# Fitting a minibinder to a bacterial plasmid stabilization protein

An exposed strand edge offers backbone hydrogen bonds, but water can satisfy those too. A binder has to pair with the edge while also suiting the side chains around it, which here mix oily and aromatic groups with charged ones. That is the problem posed by this site on a bacterial plasmid stabilization system protein.

Target sequence: MKSIIIHEDAEAELWHAVDFYEDKVPGLGLDFEKSIRIALSSVQEAPKRWPKSKNGARRLLLDRFPFAIFYIEYTDFIWVIAFAHTSRKPFYWKKRIF

Starting minibinder, 65 residues: MSKEAKKLIKALKKLAKKGKSAIVIADKEDAKVLKKEFKGAKKIHIFADDKKGEEDFREYLRNMQ

Backbone model:
């Protein structure tokens, strides 16, 4: 299975979301982080499963949280470009492409 | 070292040379190789895709202040 590399701005989005949910309800940030890890494992298992946009990035929408994972499958690794709240402007991450 | 790990190291070295931070999730064997290669690199953070790596990743996120 291909390794994952997470863009530094996606890392910041992940941290802010975890912090936001944990502040709302103790333990909810942990639930969010766990959902992200499960989703990332699913991407590693089947990187072509989710639909590709015209930018070449694929979008995985989480079940329990209003967040999507945007990623690109390269030959040697998977590039995670965003953990995007679904209310964010489309393609705001376009400069993060490796 | 695996062929996949060598190519991953090349990509990560390019990021490190540009001063970019990155989180890497890799299988246990590749994570071990990568941790050796990037020992002392403050911006490249490597986690195995096993239960221990999940715990380390969670702790890393909690310490990002």
């Amino acid at each position: 299975m291909k390794s994952i590399i997470i863009h530094e701005d996606a890392e910041a989005e992940l941290w802010h979301a975890v912090d936001f949910y944990e502040d709302k309800v103790p333990g909810l940030g942990l639930d969010f982080e766990k959902s992200i890890r499960i989703a990332l494992s699913s991407v590693q298992e089947a990187p072509k499963r989710w639909p590709k946009s015209k930018n070449g990035a694929r979008r995985l929408l989480l079940d329990r949280f209003p967040f999507a994972i945007f990623y690109i499958e390269y030959t040697d690794f998977i590039w995670v470009i965003a953990f995007a709240h679904t209310s964010r402007k489309p393609f705001y991450w376009k400069k993060r492409i490796f | 070292m695996s062929k996949e790990a060598k190519k991953l190291i090349k990509a990560l070295k390019k990021l490190a040379k540009k001063g970019k931070s990155a989180i890497v999730i890799a299988d246990k064997e590749d994570a071990k190789v990568l941790k050796k290669e990037f020992k002392g690199a403050k911006k490249i953070h490597i986690f195995a895709d096993d239960k221990k790596g999940e715990e380390d990743f969670r702790e890393y996120l909690r310490n990002m202040q």

The binder's first strand pairs with the target's Ile4 and Ile6. Its first helix lies against the target's Ile5, Phe77, Trp79 and Phe98, and its third helix meets a helical face that includes the target's Glu11, Leu14, Trp15, Glu33 and Arg37.

All structures and binding changes here come from a computational model, and none is measured. Each mutant is built on, and compared with, the working design, meaning the best one so far.

## A11V

The binder's Ala11, in the first helix, touches the target's Phe77. With valine here, predicted affinity increases, and the mutant becomes the working design. Val11 keeps that contact and also reaches the target's Ile5 and Phe98. Its extra methyl groups probably fill hydrophobic space that alanine leaves empty.

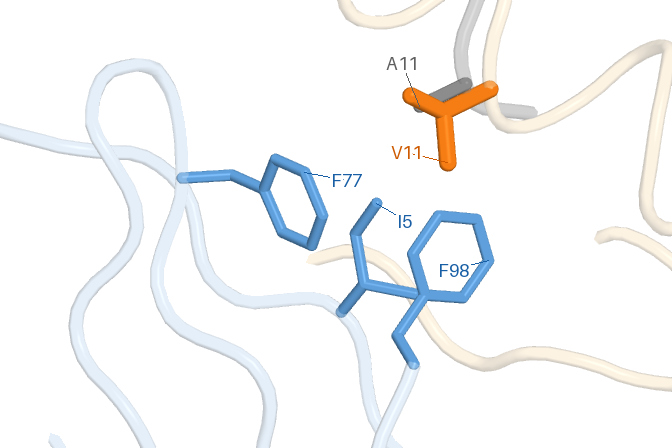
A11V beside the target's Ile5, Phe77 and Phe98, with the old side chain in gray, the new one in orange and target residues in blue. These views use one predicted model apiece and draw its polar contacts as dashes; some don't hold up in repeat predictions, and the text doesn't count them.

## S21R/L61V

The binder's loop residue Ser21 hydrogen bonds to the target's Glu11 and, through its backbone, to Glu8. Leu61, in the third helix, rests on the target's Leu14. The modelled interface improves, and both replacements are carried forward.

Arg21 keeps the backbone bond and forms a salt bridge with Glu11, while Val61 meets the target's Trp15, Val18 and Glu33. Charge pairing, a better helix fit or both could be responsible.

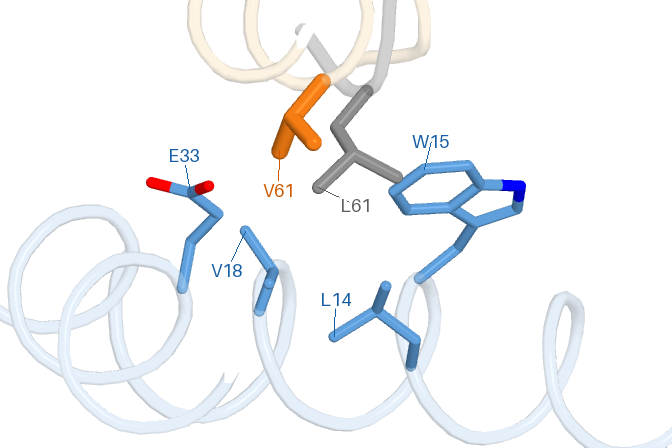
L61V with the target's Leu14, Trp15, Val18 and Glu33.

## A22L

Ala22, in the binder's first strand, only grazes the target's Ile5 and Ile6. Predicted affinity decreases sharply with leucine, so alanine stays. Leu22 makes little contact with Ile5, and the binder's Ile23 loses the target's Trp15. These small shifts hardly explain the loss, though there may be too little room for a larger side chain.

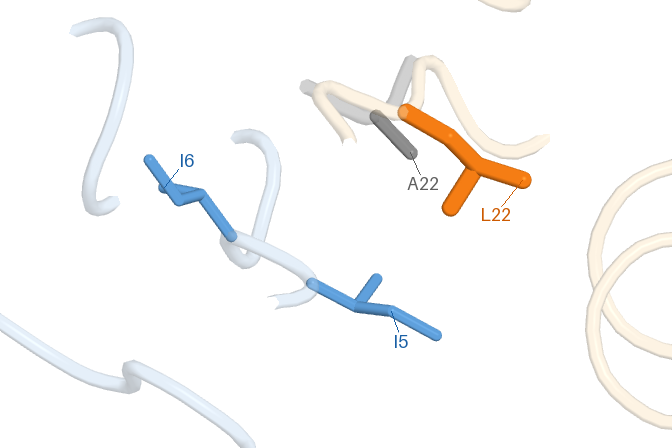
A22L near the target's Ile5 and Ile6.

## L15F/R58Y

The binder's Leu15, in the first helix, sits against the target's Trp79 and Phe98, and Arg58, in the third, lies along the target's Glu33. The modelled interface deteriorates, and neither replacement is kept.

Phe15 retains leucine's partners, and Tyr58 touches the target's Leu30 and Glu33. However, the binder's Leu8, Leu12 and Lys20 each lose contact with a target residue, suggesting that one or both rings shift the binder.

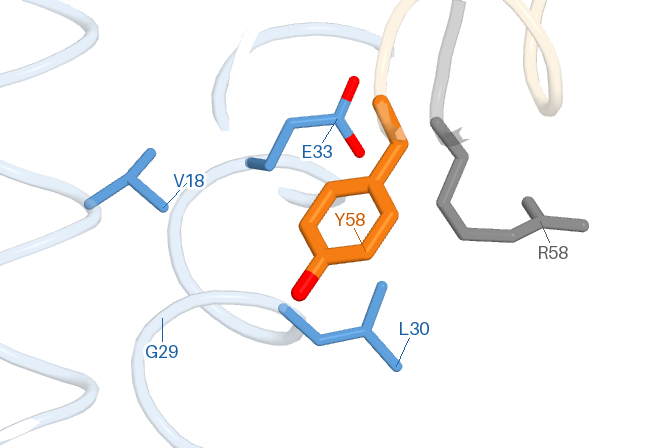
R58Y with the target's Val18, Gly29, Leu30 and Glu33.

## L8F/L15K

In the binder's first helix, Leu8 nestles among the target's Ser3, Ile5 and Phe77, and Leu15 covers Trp79 and Phe98. This pair brings a large decrease in predicted affinity and is discarded.

Phe8 keeps the same neighbours. Lys15 forms a salt bridge with the target's Glu8 but leaves Phe98, and the binder's Arg21 loses its backbone bond to Glu8. Charge beside an aromatic patch may be costly, as may the added bulk at position 8.

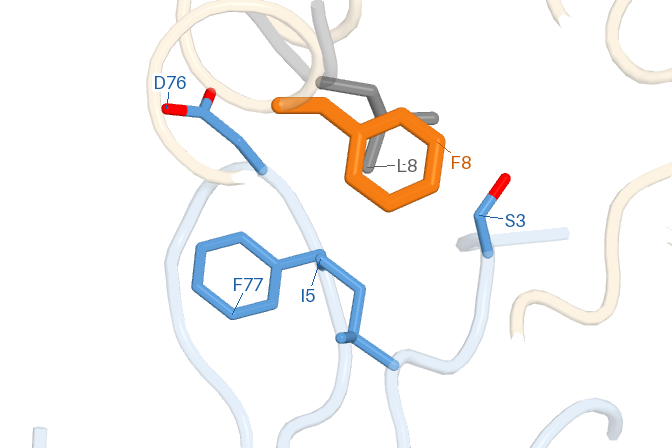
L8F with the target's Ser3, Ile5, Asp76 and Phe77.

## M64H

Met64, in the binder's tail, leans on the target's Trp15. Histidine leaves predicted affinity essentially unchanged, and the working design keeps methionine. His64 also lies against Trp15, so either side chain seems able to cover this part of the ring.

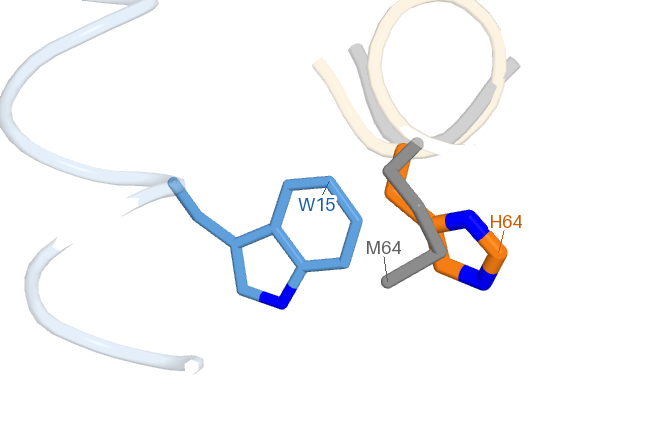
M64H beside the target's Trp15.

## L8K/A22Q/R58K

The binder's Leu8 contacts the target's Ser3, Ile5 and Phe77, Ala22 brushes Ile5 and Ile6, and Arg58 touches Glu33. The modelled interface deteriorates severely, and the mutant is dropped.

No reliable bound arrangement emerges, so new contacts cannot be read. Burying lysine in a hydrophobic patch is a plausible cause, as is enlarging position 22 again.

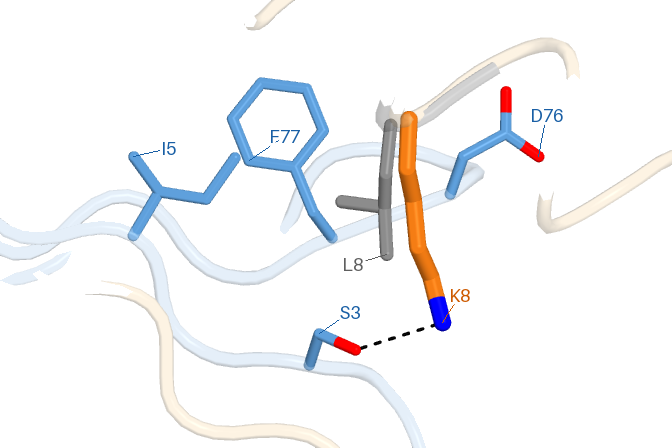
The L8K site with the target's Ser3, Ile5, Asp76 and Phe77.

## F57I

Phe57, in the binder's third helix, lies against the target's Glu33 and Arg37. Predicted affinity decreases with isoleucine, so the ring stays.

Ile57 scarcely reaches Glu33, and the binder's Ile25 and Ala48 also lose their contacts with Arg37. A flat aromatic face suits an arginine side chain, and it may hold this one where other binder residues can meet it.

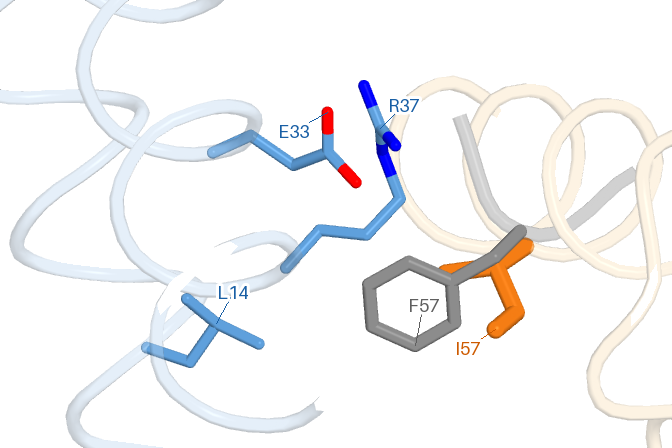
F57I with the target's Leu14, Glu33 and Arg37.

## I25P/V61A

The binder's Ile25 makes a backbone hydrogen bond with the target's Ile4 and touches Arg37. Val61 contacts the target's Trp15, Val18 and Glu33. Predicted affinity decreases steeply, and the working design stands.

The model cannot place this mutant with confidence. Proline lacks an amide hydrogen and probably disrupts strand pairing, while alanine offers less hydrophobic surface than valine.

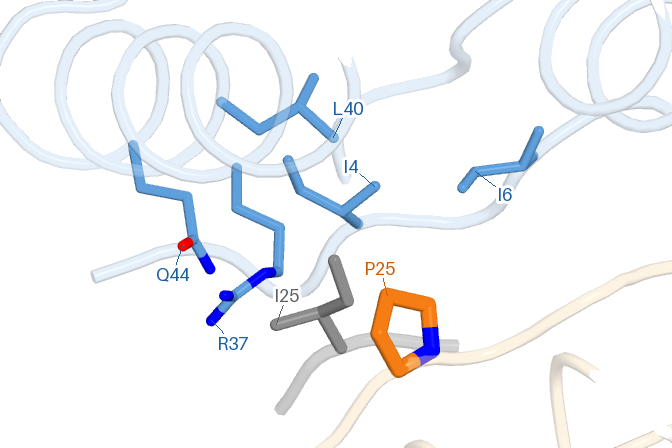
The I25P site with the target's Ile4, Ile6, Arg37, Leu40 and Gln44.

## I23K/I25N/R62M

The binder's Ile23 and Ile25 pair with the backbone of the target's Ile6 and Ile4. Ile23 also touches the target's Ile6, Glu11 and Trp15 side chains, and Ile25 touches Arg37. Arg62, in the third helix, skims the target's Leu30. A major deterioration of the modelled interface follows, and nothing is retained.

Both backbone bonds survive. Lys23 gains a salt bridge with Glu11 but leaves Trp15, Asn25 leaves Arg37, and Met62 reaches the target's Val18, Gly29 and Leu30. The likeliest reading is that the strand needs hydrophobic side chains as well as backbone pairing.

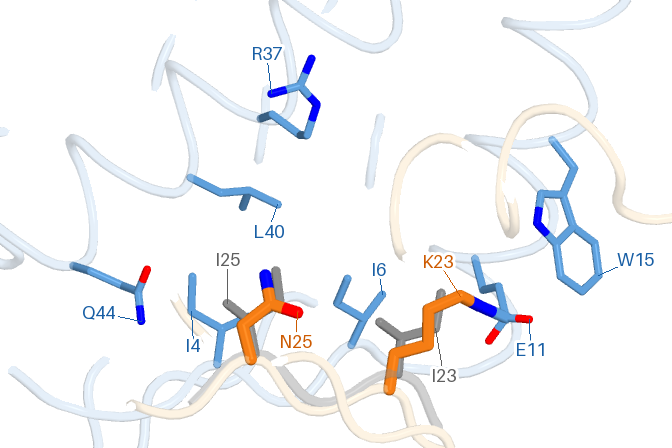
I23K and I25N with the target's Ile4, Ile6, Glu11, Trp15 and Arg37.

## R21F/A26Q

The binder's Arg21 bonds to the target's Glu8 through its backbone and forms a salt bridge with Glu11. Ala26, in the first strand, lightly touches the target's Ser3. Predicted affinity decreases greatly, and both replacements are set aside.

The mutant has no dependable modelled placement. Phenylalanine is a poor partner for glutamates and glutamine may crowd the strand, but their effects cannot be separated.

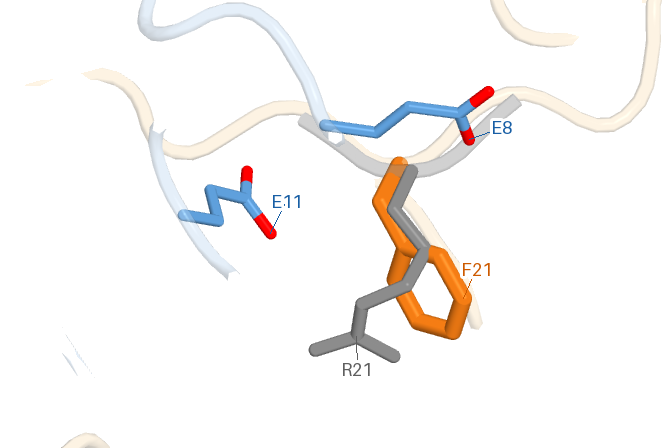
The R21F site with the target's Glu8 and Glu11.

## L12P/V61T

Leu12, in the binder's first helix, touches the target's Ile5, while Val61 meets Trp15, Val18 and Glu33. The modelled interface deteriorates, leaving the working design as it is.

Pro12 has only a faint contact with Ile5, and Thr61 keeps just Trp15. Proline probably strains the helix, and threonine brings a hydroxyl to a partly oily surface.

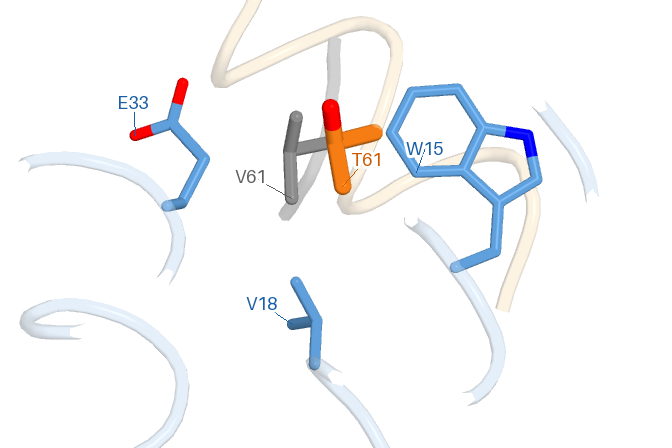
V61T with the target's Trp15, Val18 and Glu33.

## D30G/E54I/Y60V

Asp30, in the binder's second helix, grazes the target's Ser3. In the third helix, Glu54 lies against the target's Arg37, and Tyr60 hydrogen bonds to Glu11 and touches Trp15. Predicted affinity decreases by a wide margin, and the mutant is rejected.

Gly30 has no consistent target contact, Ile54 still touches Arg37, and Val60 only brushes Trp15. Possible costs include a less stable helix, a lost negative charge beside Arg37 and the missing ring at position 60.

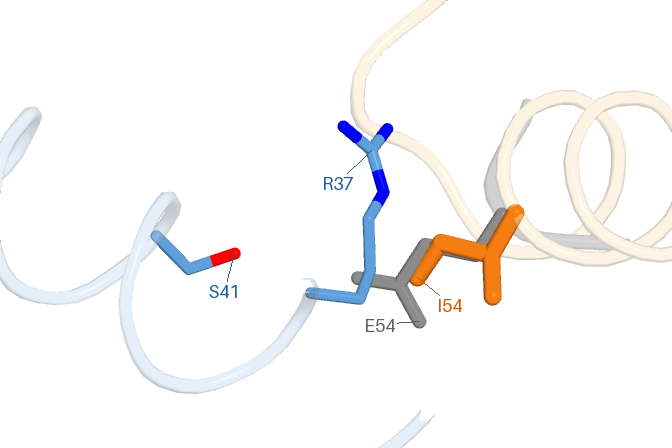
E54I with the target's Arg37 and Ser41.

## K7N/L12W

In the binder's first helix, Lys7 forms a salt bridge with the target's Asp76, and Leu12 contacts Ile5. The modelled interface deteriorates markedly, so neither replacement is adopted.

Asn7 hydrogen bonds to Asp76, but Trp12 finds no stable partner on the target. Tryptophan may be too large for leucine's space, and asparagine is a poor helix former.

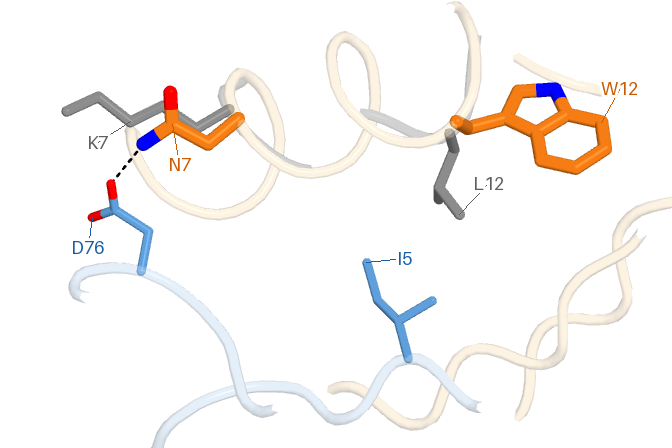
K7N and L12W with the target's Ile5 and Asp76.

## K7V/Y60F/R62M

The binder's Lys7 pairs with the target's Asp76, Tyr60 bonds to Glu11 and touches Trp15, and Arg62 skims Leu30. Predicted affinity increases, and all three replacements enter the working design.

Val7 touches Asp76 without a salt bridge, and Phe60 barely reaches Glu11, so neither of the old polar bonds appears essential. Met62 spreads over the target's Val18, Gly29, Leu30 and Glu33, while the binder's Arg58 gains Leu30, Lys34 and a salt bridge with Glu33. This wider coverage may explain the gain, although R62M is not tested alone and does not rescue I23K/I25N.

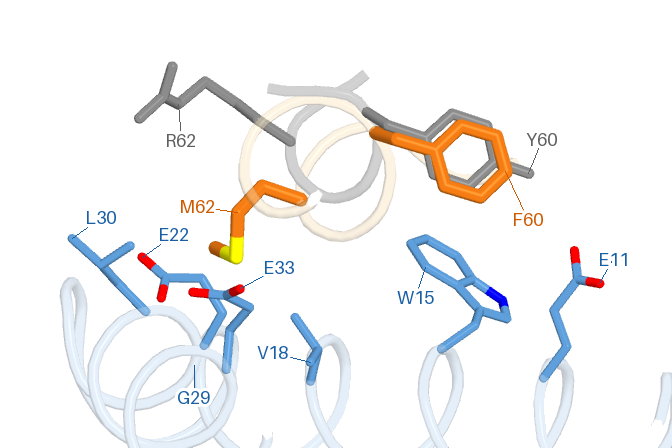
R62M and Y60F with the target's Glu11, Trp15, Val18, Gly29, Leu30 and Glu33.

## R21K

The binder's Arg21 holds the target's Glu8 by a backbone bond and Glu11 by a salt bridge. With lysine, predicted affinity stays about level, and arginine is retained. Lys21 keeps the backbone bond but lacks the salt bridge, suggesting that this particular bridge adds little as long as the side chain remains positive.

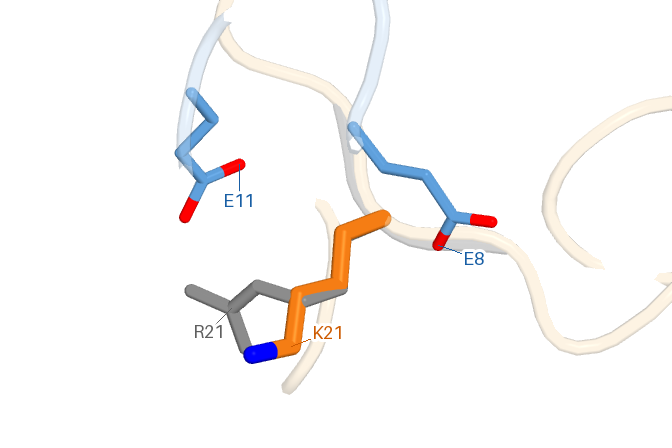
R21K with the target's Glu8 and Glu11.

## E4Y/L12F/M64Q

Glu4, early in the binder's first helix, touches the target's Asp76, Leu12 touches Ile5, and Met64 lies on Glu11 and Trp15. Predicted affinity decreases, and the replacements are not kept.

Tyr4 adds the target's Lys2, Phe12 stays on Ile5, and Gln64 hydrogen bonds to Trp15. Meanwhile the binder's Leu8 loses the target's Phe77, and Leu15 loses Trp79. The added rings may be lifting the first helix off its patch.

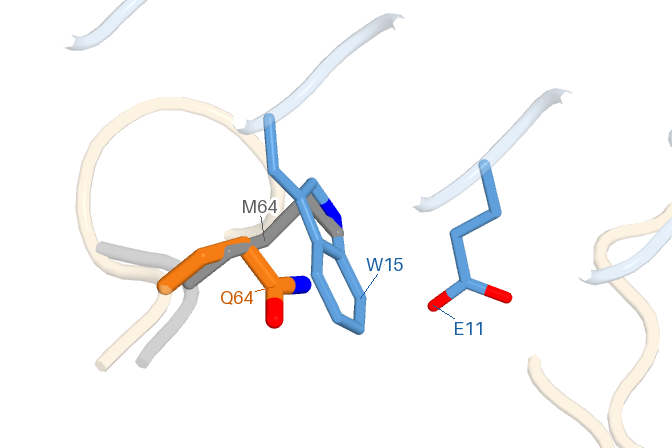
M64Q with the target's Glu11 and Trp15.

## V11W/V61Y/M64V

The binder's Val11 contacts the target's Ile5, Phe77 and Phe98, Val61 now rests on Leu14 and Glu33, and Met64 covers Glu11 and Trp15. The modelled interface deteriorates, and the working design is unchanged.

Trp11 reaches the target's Tyr74 and Trp79 but gives up Phe98. Tyr61 moves to the target's Trp15, Val18 and Asp19, and Val64 has no lasting contact. The binder's Arg58 and Met62 also lose partners, so the large rings may gain contacts at their neighbours' expense.

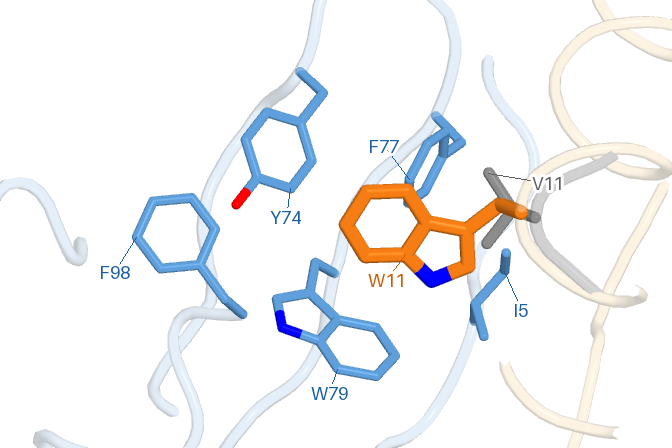
V11W with the target's Ile5, Tyr74, Phe77, Trp79 and Phe98.

## The resulting design

The best design overall carries K7V/A11V/S21R/Y60F/L61V/R62M. Its modelled interface is confidently placed, and its predicted affinity is far higher than that of the starting design.

Final sequence: MSKEAKVLIKVLKKLAKKGKRAIVIADKEDAKVLKKEFKGAKKIHIFADDKKGEEDFREFVMNMQ

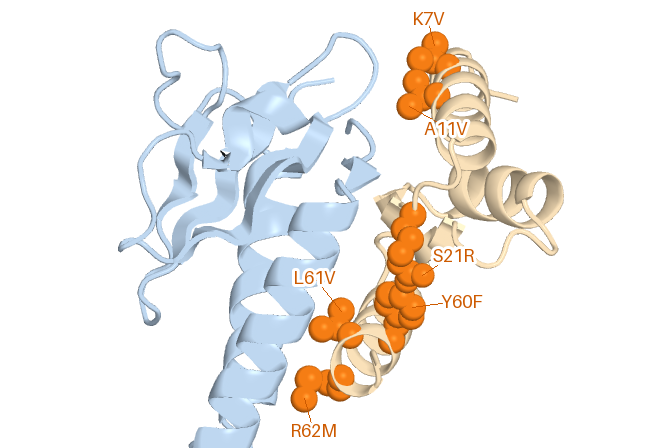
The final complex, with the target in pale blue, the binder in pale orange and side chains that differ from the start as orange spheres.

## What this target wants

The predictions favor a binder strand paired with the target's Ile4 and Ile6, with isoleucine at binder positions 23 and 25 and a small residue at 22. Over the target's Ile5, Phe77, Trp79 and Phe98, they favor aliphatic side chains of moderate size: valine at binder position 11 and leucine at 8, 12 and 15.

On the helical face, the binder's Phe57 suits the target's Arg37. The best model also has Arg58 beside the target's Glu33, a compact Val61 against Leu14, and Met62 across Val18 and Leu30, though these choices are only tested in combinations. Near the target's Glu8 and Glu11, arginine and lysine serve about equally at binder position 21, as do methionine and histidine at 64 against the target's Trp15.

The predictions disfavor mutants that put proline in the binder's strand or first helix, polar groups in its hydrophobic contacts, or large rings where valine or leucine already fits. A new salt bridge appears to be a poor trade for a close hydrophobic fit.